Interviewer: An arginine on the target meets both an aspartate and another arginine from our nanobody. That target is the [ribosomal protein bS18]-alanine N-acetyltransferase of Gammaproteobacteria.

Its sequence is: MSAEARTRPELRRMQLADIDRVMVIERQAYDYPWTARIFQDCLKVGYDGWVLSVDGRQVGHAILTVAAGEAHLLNLTVDPRWQGYGLGRFMLRRLLGYACGERAEALFLEVRPSNAAAVQLYRSEGFEHIGTRPRYYPLPSGREDAWVLRRSCEEPAGA

The starting nanobody is: EVQLVESGGGLVQPGGSLTLSCAASGFTIILKDMAWYRQAPGKKRELVAGIFFLDYINYDDSVKGRFTISRDNAKNSVYLQMNSLRAEDTAVYYCAREPLFSTDREADVWGQGTLVTVSS

Structure prediction before any mutation:
């Protein structure tokens, strides 16, 4: 068996028909998942939905919007059974490239401070903490802040 | 062309109720962060209630249990039901749209406001 038999991750546009599979992953990934209706509304209002596949298997998704010179990454999700293989970073880099190519000046996102893996991913990819939405995310016994992170679309140094 | 228009303010006795309405035009409220603010004379404008694009809801502590924010996407409208009104609720109430991921709860669209007076 050669190492070349491994398939590469692929990212494609989300369609309404994908949402049932999106919801399987979304419910597995979060204690407080988005609803199918929220994903449907995103597509209806023209937000950019994306599906990640590995070897023909849907393993992740994202929702991005680009408007008025800003990009907002609303959802970035990898199937928990596929985490630890760099797929979140793969999607993030592709979506940042897409957003910057659509004339966004920066990409914004929100994250639970307690999601250490996501925070580390975003910081390693040049996102900076620019503010906090107090008591935004639900918890079983209260609420957790959302950290707002930002990364510029400026060209890398030496470009 | 982007507008928010409040209605439903007026004079009410302590303990009474009012419903404020906010009609949006020029944009859809679907997946938008929407909020009610109020400003009493001589005071800063303060958040009363917010409804986020994921339908998470936040209330100022002074109104929890008395006020309810809601939205009707079909009517492109946001509502504030105010019960058990008190004199300190007297203020001009503003409907607002907030930018996604706003960190300081600053609105990018404001209505003109509707006056609520709670007085005997």

How do they meet?

Designer: With each chain numbered sequentially, that arginine is the target's Arg133, salt-bridged to binder Asp33 and close to binder Arg105. CDR1 lies against a target helix, CDR2 among aromatic loop residues, and CDR3 across strands. All structures and effects on binding here come from computation, not experiment.

Interviewer: Does the design with L100R and T103I, both in CDR3, hold the target more tightly?

Designer: Yes, by prediction, and it becomes the running best. Leu100 only grazes the target, whereas Arg100 rests on its Leu74 and makes a backbone hydrogen bond to its Arg133. Ile103 keeps threonine's contacts with target Gly131 and Val148, using a greasier side chain. Either replacement could be responsible.

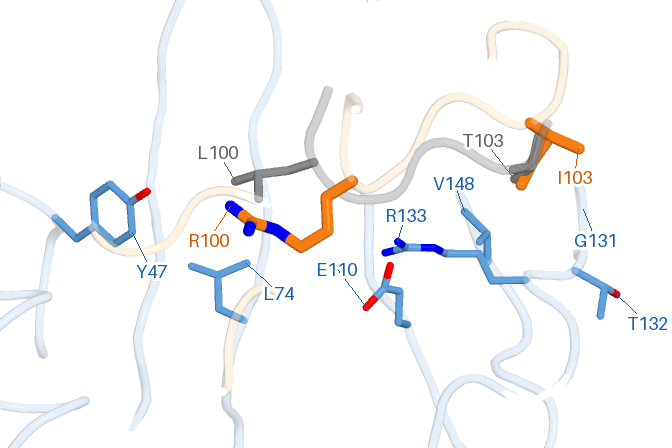
T103I and L100R near target Leu74, Arg133 and Val148, with old side chains gray, new ones orange and target residues blue. Each close-up shows one of several predicted models, with close polar atoms joined by dashes; only those that persist from model to model count as bonds in the text.

Interviewer: Do D33Q, F52V, Y56L and E98D make it a weaker binder?

Designer: Yes, far weaker in the model, with no reliable placement. Glutamine lacks the charge that pairs with target Arg133, while Val52 and Leu56 remove rings from the target's Tyr136 loop. Any of these losses might matter.

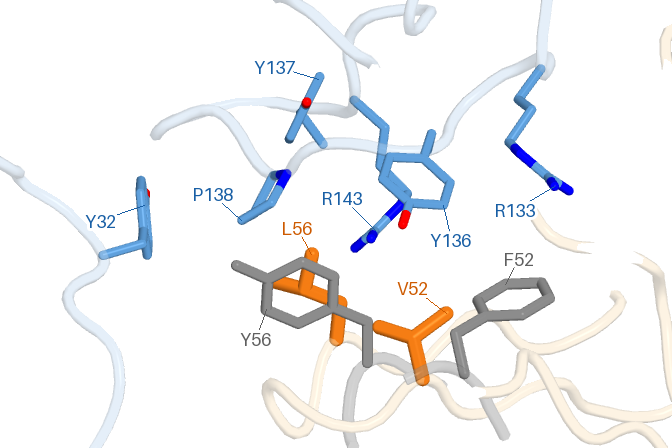
Y56L and F52V near target Tyr136, Tyr137 and Pro138.

Interviewer: Should K32G with D33A, in CDR1, count as a gain in binding?

Designer: No, the predicted loss is large, and the pose is uncertain. Lys32 has no steady target partner, so I suspect the missing salt bridge to the target's Arg133, although glycine could also loosen the loop.

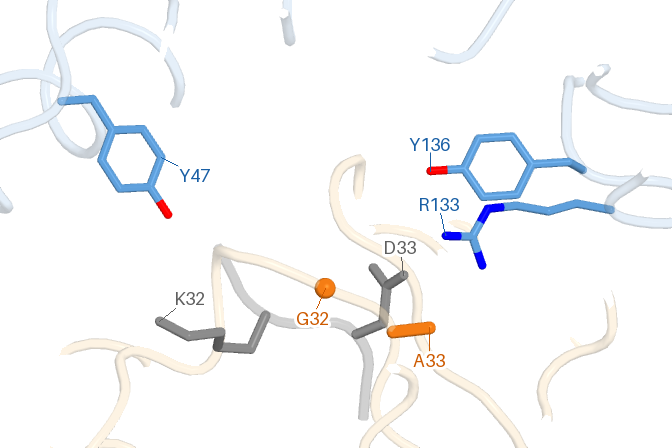
D33A and K32G near target Tyr47, Arg133 and Tyr136.

Interviewer: Is F53Y with F101I favourable or unfavourable?

Designer: Unfavourable, as computed. Phe101 spans the target's His72, Leu74, Phe108, Leu109, Glu110 and Val148, while the smaller isoleucine keeps only Phe108 and Val148. Tyr53 trades packing on target Trp34 and Leu74 for a hydrogen bond to Trp34 and contact with Tyr136 and Tyr137. The whole pose shifts too, making blame hard to assign.

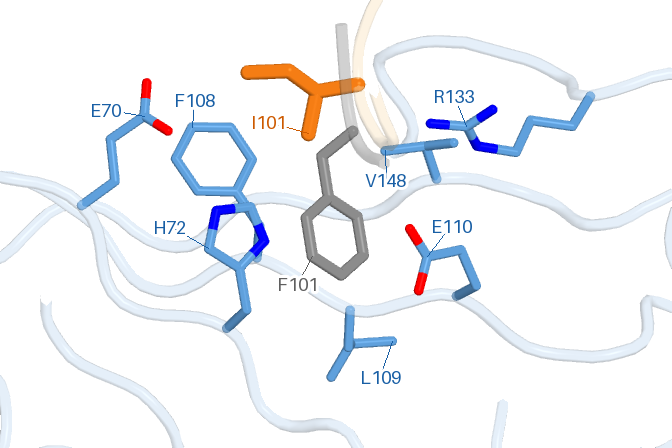
F101I near target His72, Phe108 and Val148.

Interviewer: Would E98D with F101N bind more weakly than the running best, or more strongly?

Designer: More weakly, the model suggests. Neither acid at binder position 98 makes steady contact, and Asn101 retains only the target's His72. A small polar amide probably cannot fill the space the ring occupies.

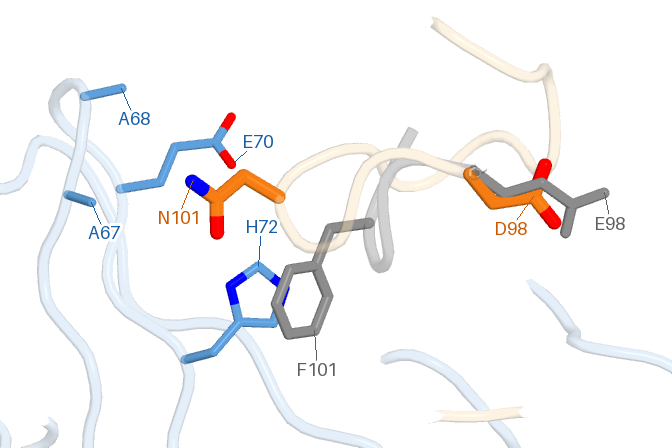
F101N and E98D near target Glu70 and His72, with the old binder laid onto the new pose.

Interviewer: Does F53P with R100Y tighten the grip?

Designer: Seemingly not; the predicted grip loosens greatly, and no dependable pose emerges. Proline removes the ring lying on target Trp34 and Leu74 and restricts the CDR2 backbone, while tyrosine replaces a flexible, charged arginine. Either could disturb the fit.

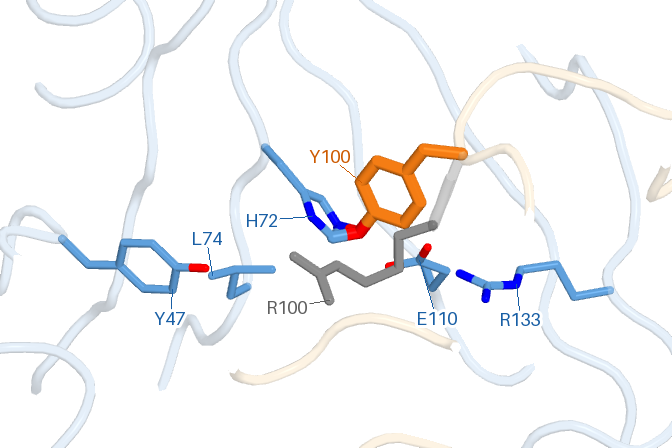
R100Y near target Tyr47, Leu74 and Arg133.

Interviewer: Is the binder weaker with T28R, L31Y, F53T and Y56F?

Designer: Yes, it is predicted to be much weaker, and its placement is unresolved. Tyr31 may be too bulky where leucine meets target Asp41, Cys42 and Tyr47, and Thr53 gives up an aromatic ring. None of the replacements is isolated here.

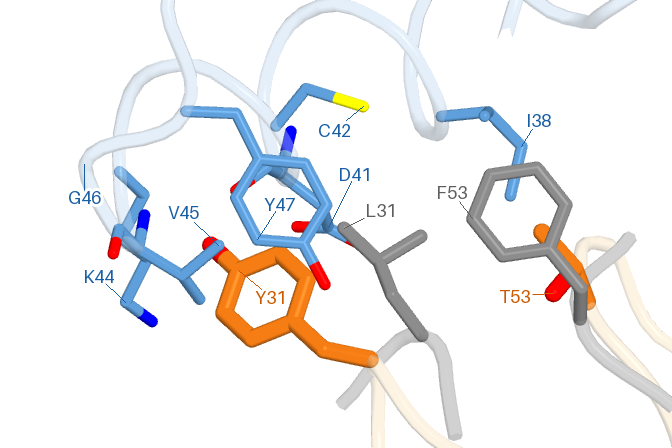
L31Y and F53T near target Asp41, Cys42 and Tyr47, with the variant laid onto the earlier pose.

Interviewer: Is I57L with R100W a gain-of-binding design?

Designer: No, it loses modelled binding. Trp100 spreads over target Tyr47, Thr65, His72 and Leu74 but lacks the backbone hydrogen bond to Arg133. Leu57 loses isoleucine's backbone bond to target Arg143, and binder Ile103 leaves target Val148. The added packing apparently fails to compensate.

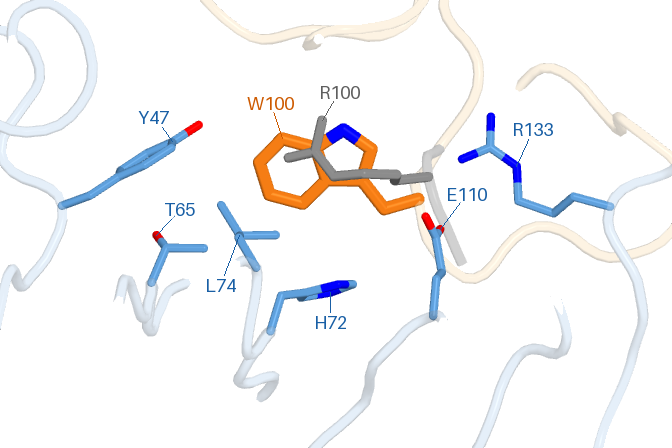
R100W near target Tyr47, Thr65, His72 and Leu74.

Interviewer: Favourable or unfavourable: I30R with Y56M?

Designer: Strongly unfavourable in the prediction, with no trustworthy arrangement to inspect. Ile30 lies on the target helix at Asp41 and Val45, and Tyr56 on the target's Tyr136, Tyr137 and Pro138. Flexible replacements may match those surfaces less well.

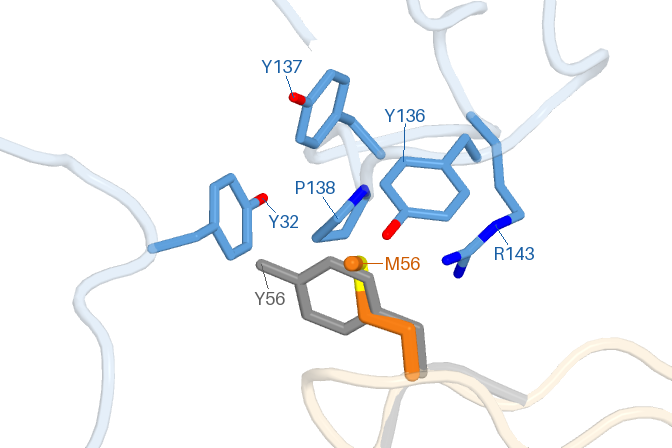
Y56M near target Tyr136, Tyr137 and Pro138.

Interviewer: Would L31Y with I57D be weaker or stronger than the running best?

Designer: Far weaker is the expectation, again without a settled pose. Tyr31 recurs in a poor design, which hints at crowding against the target helix. However, Asp57 also puts a charge where the binder's backbone bonds to target Arg143.

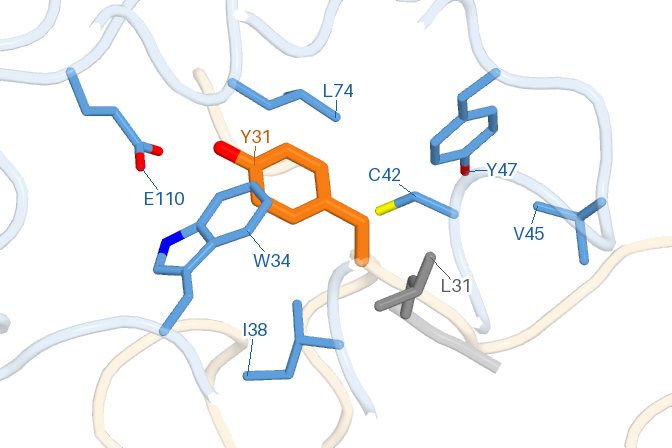
L31Y near target Ile38, Cys42 and Tyr47.

Interviewer: Do F52N and L54A, in CDR2, give a tighter hold?

Designer: Yes, a far tighter predicted hold, and both carry forward. Asn52 still lies against target Tyr136 and adds a hydrogen bond that phenylalanine's ring cannot make. Ala54 keeps target Trp34 but releases Ile38. Binder Tyr56 leaves target Tyr136 and bonds to the backbone of target Tyr32, while binder Arg100 gains target His72. The smaller side chains may let the loop settle better.

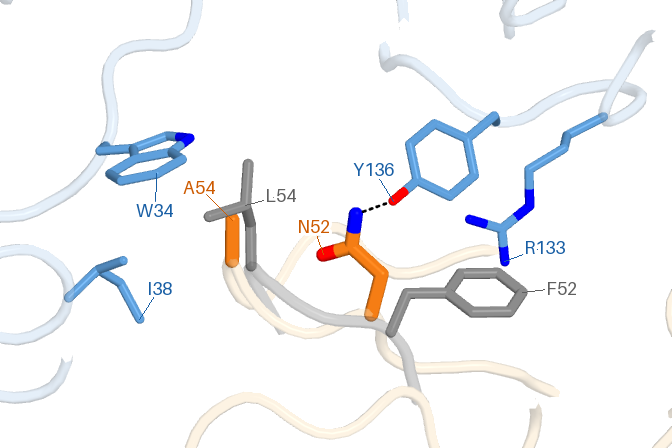
L54A and F52N near target Trp34, Ile38 and Tyr136.

Interviewer: Do E98I and R105N, in CDR3, weaken the binder?

Designer: They strengthen it, by prediction, giving a new running best. Arg105 holds a positive charge near the target's Arg133. Neutral Asn105 instead nestles against that arginine and hydrogen-bonds to it and to the backbone of target Pro134. Relieved repulsion is a plausible reason, though position 98, which only brushes the target before and after, may contribute.

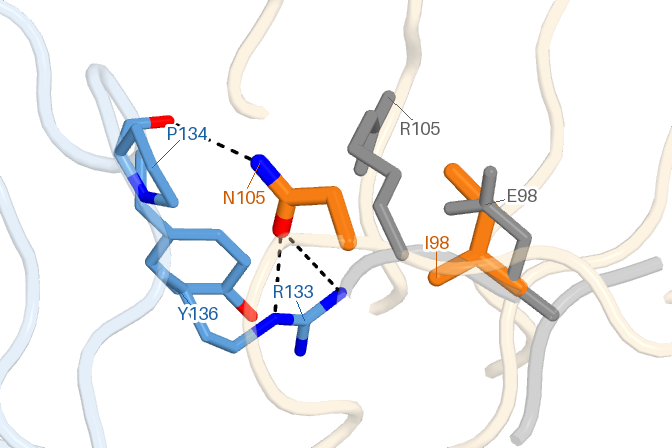
R105N and E98I near target Arg133, Pro134 and Tyr136.

Interviewer: Should S102K with D104M be considered a gain?

Designer: No, computed binding falls sharply. Ser102's backbone bond to target Arg133 disappears, as does Asp104's backbone pairing with target Thr132. The longer side chains may displace this stretch of CDR3, and lysine brings positive charge back near the target's arginine.

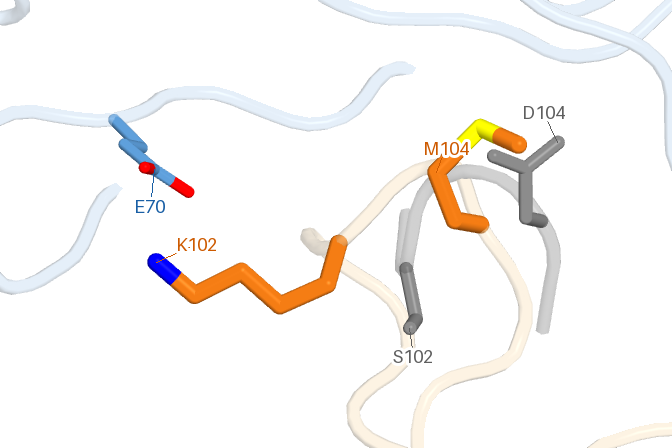
S102K and D104M with target Glu70, the old binder laid onto the new pose.

Interviewer: Are R100L and I103P favourable together?

Designer: Unfavourable, according to the model. Arg100 by now hydrogen-bonds to target Tyr47 and leans on His72 and Leu74, whereas leucine makes only glancing contact. Pro103 keeps target Gly131 but loses Val148. Both replacements seem to lack the reach.

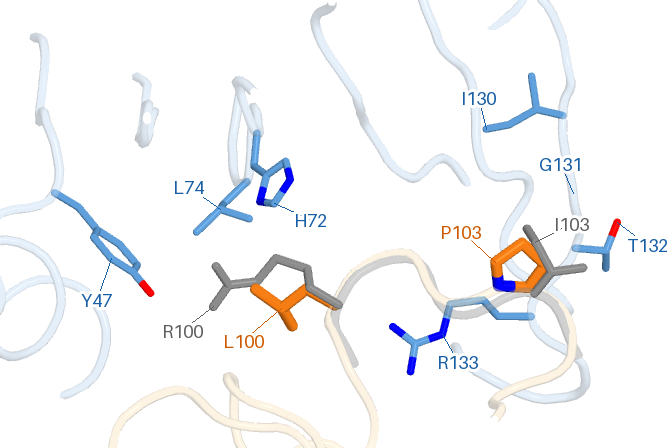
R100L and I103P near target Tyr47, Leu74 and Gly131.

Interviewer: Would I29V, I57L, D104G and A107P bind more weakly or more strongly?

Designer: More strongly, the prediction says, and all are kept. Leu57 and Gly104 preserve the backbone bonds to target Arg143 and Thr132, while positions 29 and 107 still have no lasting contact. Binder Ile30 and Leu31 gain contact with target Val45, and binder Asp55 with target Ile38. The replaced residues' own contacts don't explain the gain; loop shape might.

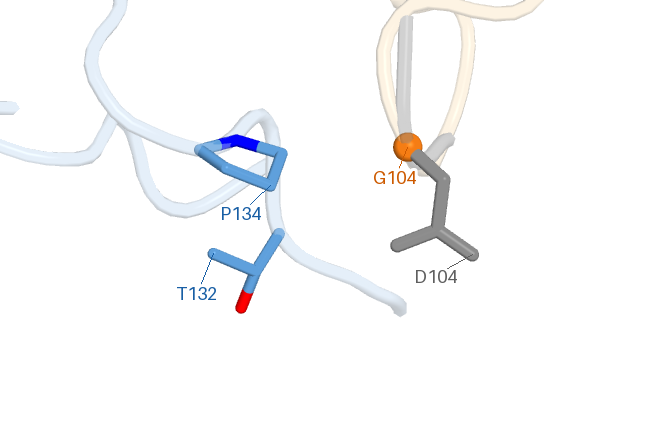
D104G near target Thr132 and Pro134.

Interviewer: Does I30W with L31F grip more tightly?

Designer: Seemingly not; the modelled grip is far looser. Trp30 adds a hydrogen bond to target Asp41, and Phe31 reaches target Trp34 and Leu74. But binder Phe53 loses target Leu74, binder Asp55 loses target Ile38, and binder Arg100 loses its bond to target Tyr47. The larger rings probably crowd out their neighbours.

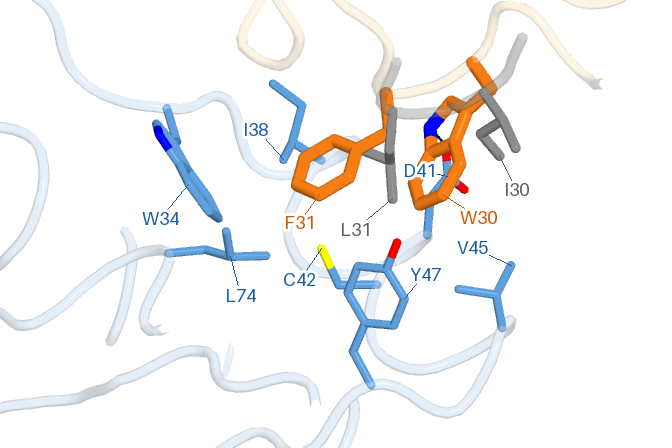
L31F and I30W near target Trp34, Asp41, Tyr47 and Leu74.

Interviewer: Do L31H and N52F make a weaker binder?

Designer: Yes, much weaker as computed. The more polar His31 lacks leucine's contacts with target Ile38 and Val45. Phe52 gives up the hydrogen bond to target Tyr136, and binder Tyr56 shifts its packing from target Tyr32 back to Tyr136. Both replacements may cost something.

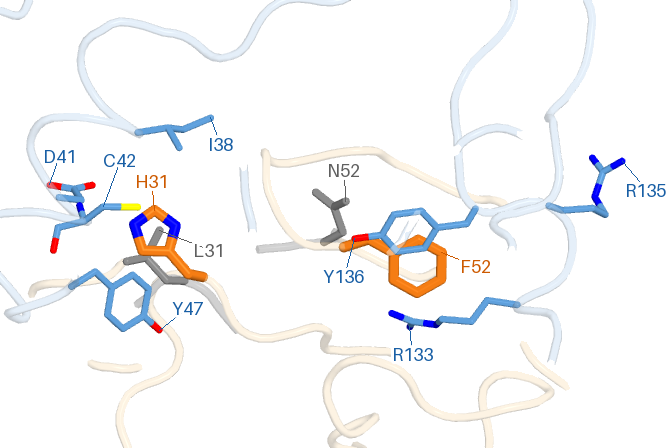
L31H and N52F near target Ile38, Tyr47 and Tyr136.

Interviewer: Which design comes out best overall?

Designer: The one carrying I29V, F52N, L54A, I57L, E98I, L100R, T103I, D104G, R105N and A107P. It is predicted to bind far better than the start, with a confidently modelled interface.

Its sequence is: EVQLVESGGGLVQPGGSLTLSCAASGFTVILKDMAWYRQAPGKKRELVAGINFADYLNYDDSVKGRFTISRDNAKNSVYLQMNSLRAEDTAVYYCARIPRFSIGNEPDVWGQGTLVTVSS

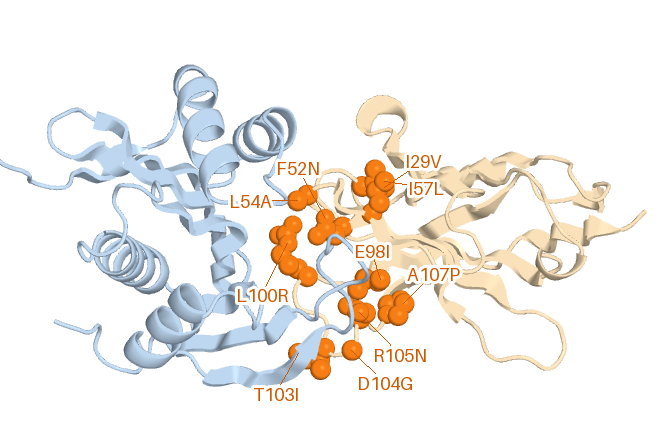
The final complex, with the target pale blue, the binder pale orange and side chains that differ from the start as orange spheres.

Interviewer: What does this target want from a binder?

Designer: The replacements come in groups, so each preference is an inference. Around the target's Arg133, the predictions favour acidic Asp33, neutral hydrogen-bonding Asn105, and an undisturbed binder backbone at 102 and 104. Against the target's strands, they favour aromatic Phe101, long polar Arg100 and aliphatic Ile103.

In CDR2, they favour rings at Phe53 and Tyr56, with smaller neighbours in polar Asn52 and compact Ala54. Against the target's helix, they favour medium-sized aliphatic side chains, as in binder Ile30 and Leu31.

They disfavour rings at binder positions 30, 31 and 100, losing the acid at 33, shrinking the side chain at 101, and positive charge at 102 or 105. A larger side chain that touches more of the target is a poor trade in these predictions when existing hydrogen bonds and neighbouring contacts are lost.